Reading the interface between a minibinder and a UspA domain protein

The target, a UspA domain protein from Pseudomonadota: MYSRLLVPLDGSSTANLALHHAAVLARLSGATIILLHIIEEMKHSNGFERPRIYLEEVRPGFLAAGQKLLDEAALWLRQEGLTVETVLLESKGERVSVLIAQQALATGCELVVLGTHGRRGVDRLLLGSDAEQLARIAPVPVMLVRQPHSVIATATPGQGGTPA

The starting design, an 81-residue minibinder: SNIEEKFKKEYLKLEAQFAIALRLVTIVGPKKMKEMGKSKKEILEFVEEILQDLLEYMEKKGSKDVELFKKLRKKIIKEFQ

The two are predicted to dock like this:
Amino acid sequence: MYSRLLVPLDGSSTANLALHHAAVLARLSGATIILLHIIEEMKHSNGFERPRIYLEEVRPGFLAAGQKLLDEAALWLRQEGLTVETVLLESKGERVSVLIAQQALATGCELVVLGTHGRRGVDRLLLGSDAEQLARIAPVPVMLVRQPHSVIATATPGQGGTPA
Amino acid sequence: SNIEEKFKKEYLKLEAQFAIALRLVTIVGPKKMKEMGKSKKEILEFVEEILQDLLEYMEKKGSKDVELFKKLRKKIIKEFQ
């Protein structure tokens, strides 16, 4: 019996597909969905930013975009009659898979529902490195959700964004 | 081991934004400088300058972590010497 589901989001079509599958499970079980977004600030930095520029210009943008992603998904879930909680984390350079595993425990989630590819994933057969590592280390079951490869990307629910 | 592993507990005590800024200047920047062929002295000068800038920022903002950061800064600089 799953009462709390962890759903990592990154704005990708595969993450949105995973969210749709989690919503189906939550409707069947009455589970609460815990939405998680992890800001990967170290991937987006060249390492030479002056502290003031990072802290006053770059970081606020990351926080705002992450919160918007969570708020839009949470709104969609609540409109579907589901109970949702949100978590926004800055990675601090830690691996995404480790943070997801830690959050599953910290939030009492009994299942992680994760897309197989992140924001840069396209129609590919390969498993993303974060999904692969999470499957190895997760303290709870992991449902991996994959987009159909090669033909048509699944539409993003309630979002019109495209990769940058 | 690298600086992150040596000081993991101290990094985790800092507020996230300062921990991140610190990792950028001590890991990402120096790694790229090594790849560019910069000397050990040049890398140390970079690290010292940016750590001083971060300290001054934290002091101006009244961060609760200033004293922890001062102690950590001294230890980090030794690792780059």

The site has two parts: a stretch of helix and loop from target Glu41 to Arg59, and a strand and loop from target Glu90 to Glu94. The binder faces them mainly with its second and third helices. All structures and effects on binding here are computed predictions, not measurements. Each variant makes one substitution in the working design, meaning the best design so far.

What happens when binder isoleucine 50 changes to tyrosine? This third-helix residue rests against target Arg50 and Pro51.

Result: The modelled interaction gets stronger, and Tyr50 joins the working design. It keeps both contacts, reaches target Phe48 and hydrogen bonds to that residue's backbone. Binder Met36 also meets Phe48. The longer, hydroxyl-tipped side chain probably helps by spanning the gap to this loop.

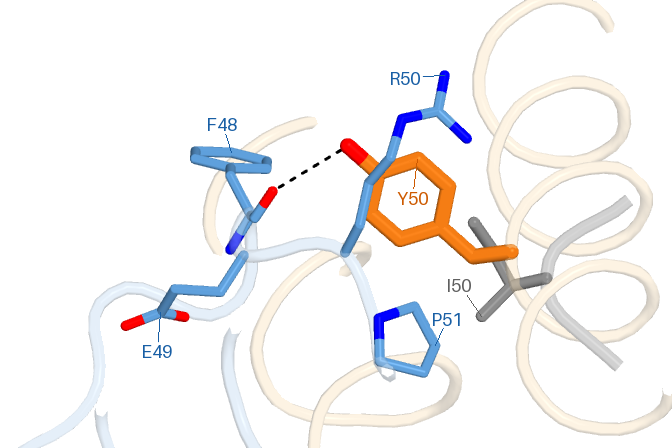
Isoleucine 50 to tyrosine, with the old side chain gray, the new one orange, and target Phe48, Glu49, Arg50 and Pro51 blue. In every panel, a dashed line is a polar contact in that particular model; some don't hold up in repeat predictions, and the text doesn't count them.

One turn along, binder Leu54 also touches target Pro51. How does leucine 54 to aspartate fare?

Result: The modelled interaction is far weaker, so leucine stays. Aspartate still touches Pro51, but binder Met36 loses target Phe48. Despite new hydrogen bonds elsewhere, placing a charge against the nonpolar proline ring is probably costly.

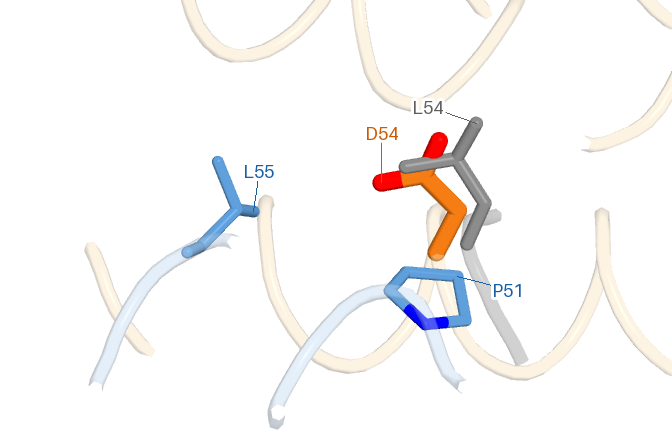
Leucine 54 to aspartate, with target Pro51 and Leu55.

In the second helix, binder Arg23 touches target Met42 and Gly93, hydrogen bonding to the glycine's backbone. What follows from arginine 23 to tyrosine?

Result: Predicted binding is about the same, and the working design keeps arginine. Tyrosine holds only Met42, which binder Ile20 now also touches, while binder Leu12 and Leu14 lose their backbone hydrogen bonds to target Lys92. The contacts do not explain why these losses cost so little.

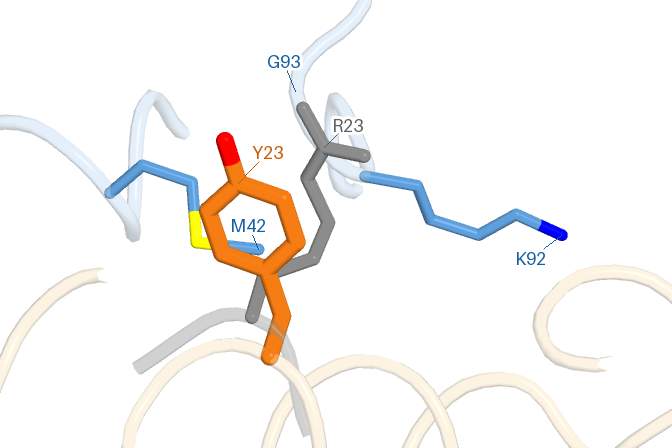
Arginine 23 to tyrosine, with target Met42, Lys92 and Gly93.

Binder Gln17, in the second helix, lies against target Leu55 and Arg59 and hydrogen bonds to the latter. What does glutamine 17 to phenylalanine do?

Result: It weakens the modelled interaction greatly, and glutamine is retained. The ring touches the same residues but cannot make the hydrogen bond, and the backbone bonds from binder Leu12 and Leu14 to target Lys92 disappear. Other polar contacts form, yet Arg59 seems to favor a polar partner here.

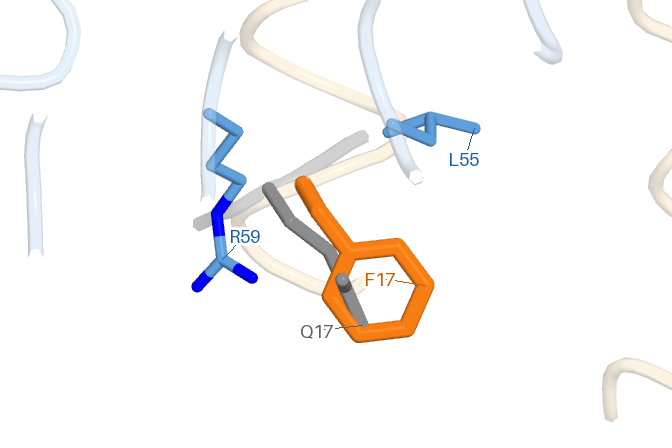
Glutamine 17 to phenylalanine, with target Leu55 and Arg59.

Binder Tyr57, in the third helix, lies across target Arg52, Leu55 and Glu56. What comes of changing tyrosine 57 to arginine?

Result: The modelled interaction gets much weaker, so tyrosine remains. The variant cannot be placed reliably on the target, leaving its contacts unknown. Arginine could in principle pair with Glu56, but it may be repelled by Arg52 and lack the surface the ring supplies.

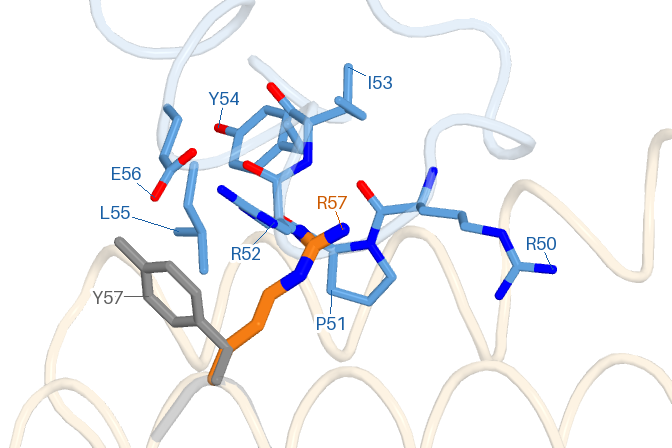
Tyrosine 57 to arginine, laid onto the earlier design's pose, with target Arg50 through Glu56.

Binder Asp53, also in the third helix, forms a salt bridge with target Arg50 and touches Pro51. Does aspartate 53 to glutamate make a difference?

Result: The modelled interaction strengthens, and Glu53 is carried forward. The salt bridge and proline contact persist, and the side chain now also lies along Arg50. Its extra methylene probably lets the same charge pair fit more snugly.

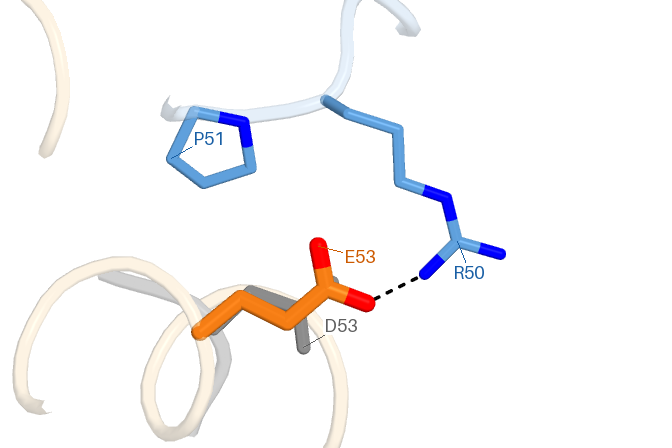
Aspartate 53 to glutamate, with target Arg50 and Pro51.

From the second helix, binder Leu24 nestles among target Met42, Ser45, Gly47 and Tyr54. How does the interface respond to leucine 24 to asparagine?

Result: Predicted binding falls sharply, and leucine keeps its place. Asparagine hydrogen bonds to Ser45 but gives up leucine's other contacts, and binder Tyr50 loses its hold on target Phe48. A hydrogen bond apparently cannot replace nonpolar packing between the methionine and the aromatic ring of Tyr54.

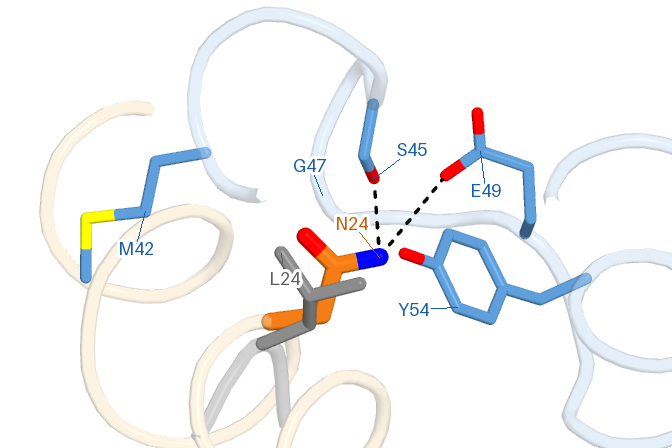
Leucine 24 to asparagine, with target Met42, Ser45, Gly47, Glu49 and Tyr54.

Binder Ile20, a turn earlier, links both parts of the site by touching target Glu41, Tyr54, Glu90 and Lys92. What about isoleucine 20 to threonine?

Result: The modelled interaction gets weaker, so isoleucine stays. Threonine hydrogen bonds to Glu41 and touches target Met42 and Tyr54, but no longer meets Glu90 or Lys92. It is probably too short to bridge the site.

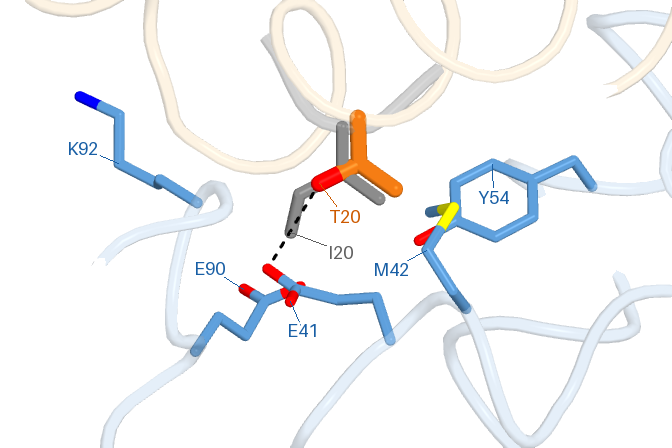
Isoleucine 20 to threonine, with target Glu41, Met42, Tyr54, Glu90 and Lys92.

Farther along the second helix, binder Val28 contacts target Met42 and Gly47. What is the effect of valine 28 to lysine?

Result: A stronger modelled interaction brings Lys28 into the working design. Lysine keeps those contacts, adds target Ser45 and Asn46, and hydrogen bonds to the backbones of Met42 and Ser45. Its amino group likely suits the carbonyl oxygens available where the target's helix gives way to a loop.

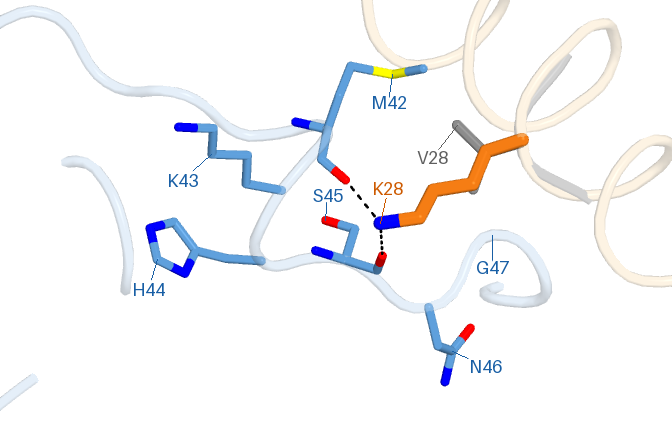
Valine 28 to lysine, with target Met42 through Gly47.

In the first helix, binder Glu4 only grazes target Gly93. Where does glutamate 4 to methionine lead?

Result: The modelled interaction is essentially unchanged, and the substitution is left out. Methionine finds no lasting partner, though contacts shuffle around target Glu90 to Lys92. The position seems too peripheral to matter much.

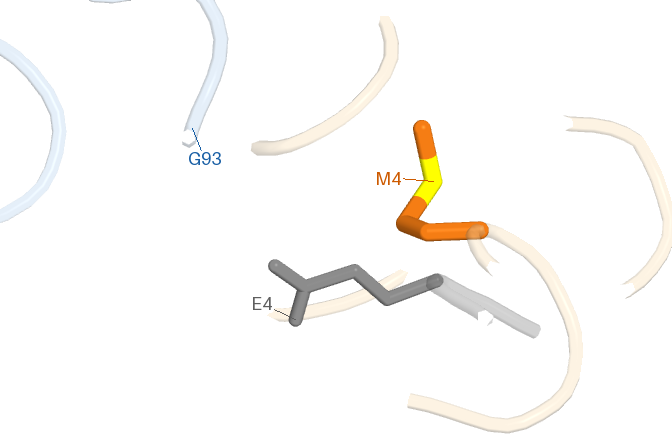
Glutamate 4 to methionine, with target Gly93.

Binder Tyr57 still covers target Arg52, Leu55 and Glu56. How does tyrosine 57 to lysine compare with the working design?

Result: The modelled interaction is far weaker, and tyrosine is kept. As with arginine, no dependable bound arrangement emerges. Both substitutions trade a ring for a flexible, positive chain, so the lost ring, the added charge or both could be responsible.

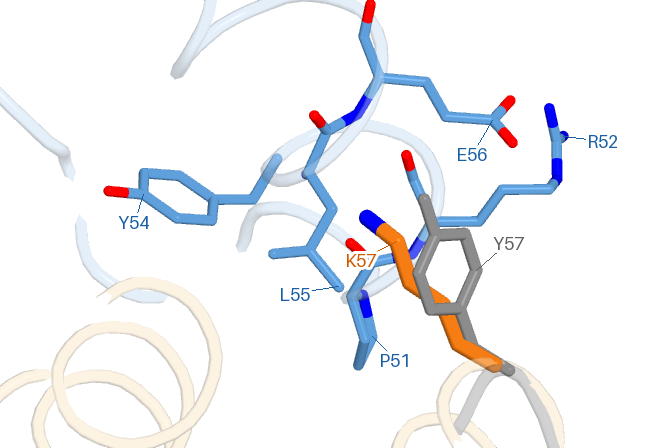
Tyrosine 57 to lysine, laid onto the earlier design's pose, with target Pro51, Arg52, Tyr54, Leu55 and Glu56.

Binder Glu15 sits in the loop before the second helix, in faint contact with target Lys92. What happens with glutamate 15 to phenylalanine?

Result: The modelled interaction weakens, so glutamate remains. Phenylalanine likewise only brushes Lys92, and binder Met36 loses target Phe48. The local contacts offer no clear explanation, though removing a negative charge near the lysine may contribute.

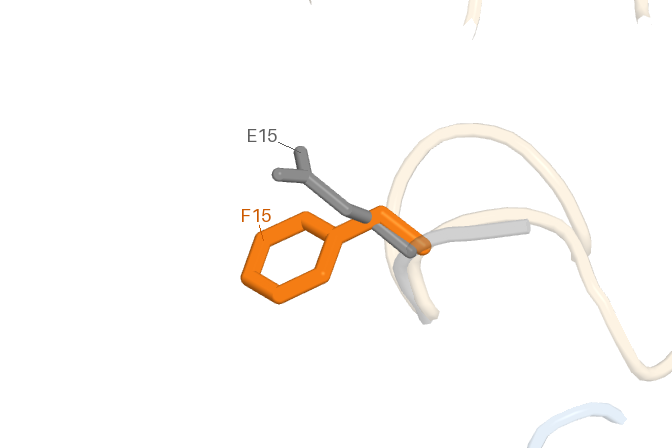
Glutamate 15 to phenylalanine, with no target residue close enough to be drawn.

Binder Phe18, in the second helix, leans on target Leu55. What does adding a hydroxyl, phenylalanine 18 to tyrosine, do?

Result: Predicted binding holds level, and the working design is unchanged. Tyrosine keeps the Leu55 contact, although binder Gln17 loses its hydrogen bond to target Arg59. Either ring seems to serve, and that bond alone may not explain the earlier result at position 17.

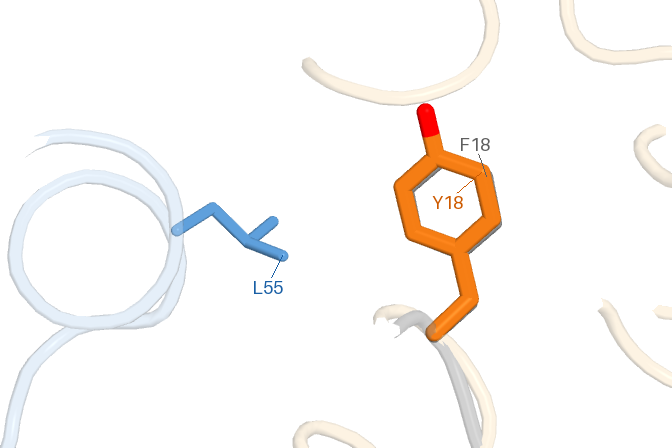
Phenylalanine 18 to tyrosine, with target Leu55.

Binder Ala21, within the second helix, just reaches target Tyr54. How does alanine 21 to glycine turn out?

Result: The modelled interaction gets weaker, and alanine stays. Glycine has no consistent contact with the target. Losing the methyl group may leave a small gap, and glycine's flexibility may also loosen the helix.

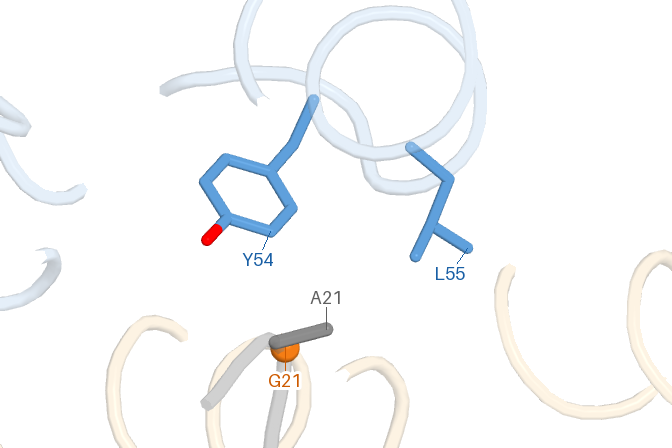
Alanine 21 to glycine, with target Tyr54 and Leu55.

Binder Lys8, in the first helix, makes marginal contact with target Glu94. What follows from lysine 8 to valine?

Result: The modelled interaction stays much as it is, and lysine is retained. Valine makes no steady target contact, while other binder residues rearrange around target Ser91 and Lys92. The glancing charge pair probably contributes little.

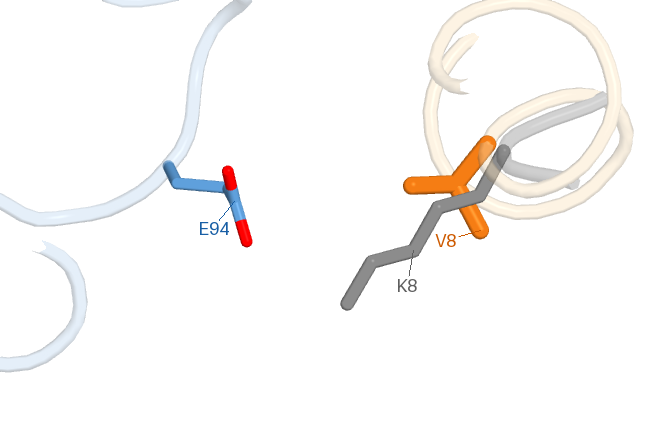
Lysine 8 to valine, with target Glu94.

The best design of the series combines isoleucine 50 to tyrosine, aspartate 53 to glutamate and valine 28 to lysine. Its modelled interaction is far stronger than the starting design's, and its interface is predicted with confidence.

Its sequence: SNIEEKFKKEYLKLEAQFAIALRLVTIKGPKKMKEMGKSKKEILEFVEEYLQELLEYMEKKGSKDVELFKKLRKKIIKEFQ

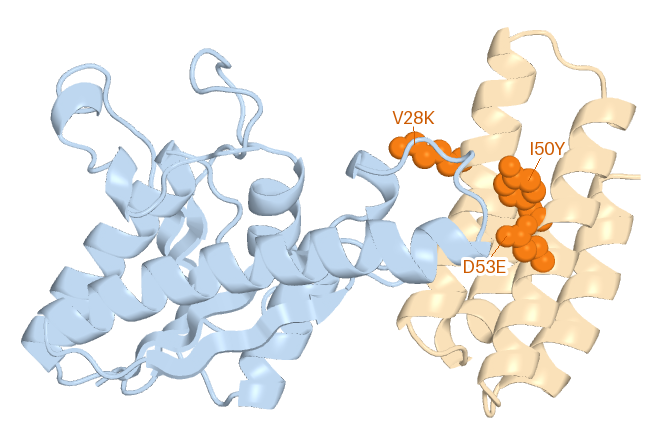
The whole final complex, with the target pale blue, the binder pale orange and the side chains that differ from the start as orange spheres.

Against this target, the predictions favor a nonpolar center: binder Ile20 bridging the two parts of the site, Leu24 against target Met42 and Tyr54, and binder Leu54 on target Pro51. They also favor tyrosine at binder position 57, glutamine at 17 and alanine over glycine at 21, while either phenylalanine or tyrosine serves at 18.

Around that center, they favor side chains long enough to combine close contact with a polar bond. Tyrosine at binder position 50 and lysine at 28 reach the target's backbone between Met42 and Phe48, and glutamate at 53 pairs with target Arg50. Binder positions 4, 8 and 23 tolerate the substitutions tried. For predicted binding, the choices to avoid are small polar or charged residues at 20, 24 and 54, flexible positive chains at 57, and phenylalanine at 15 or 17.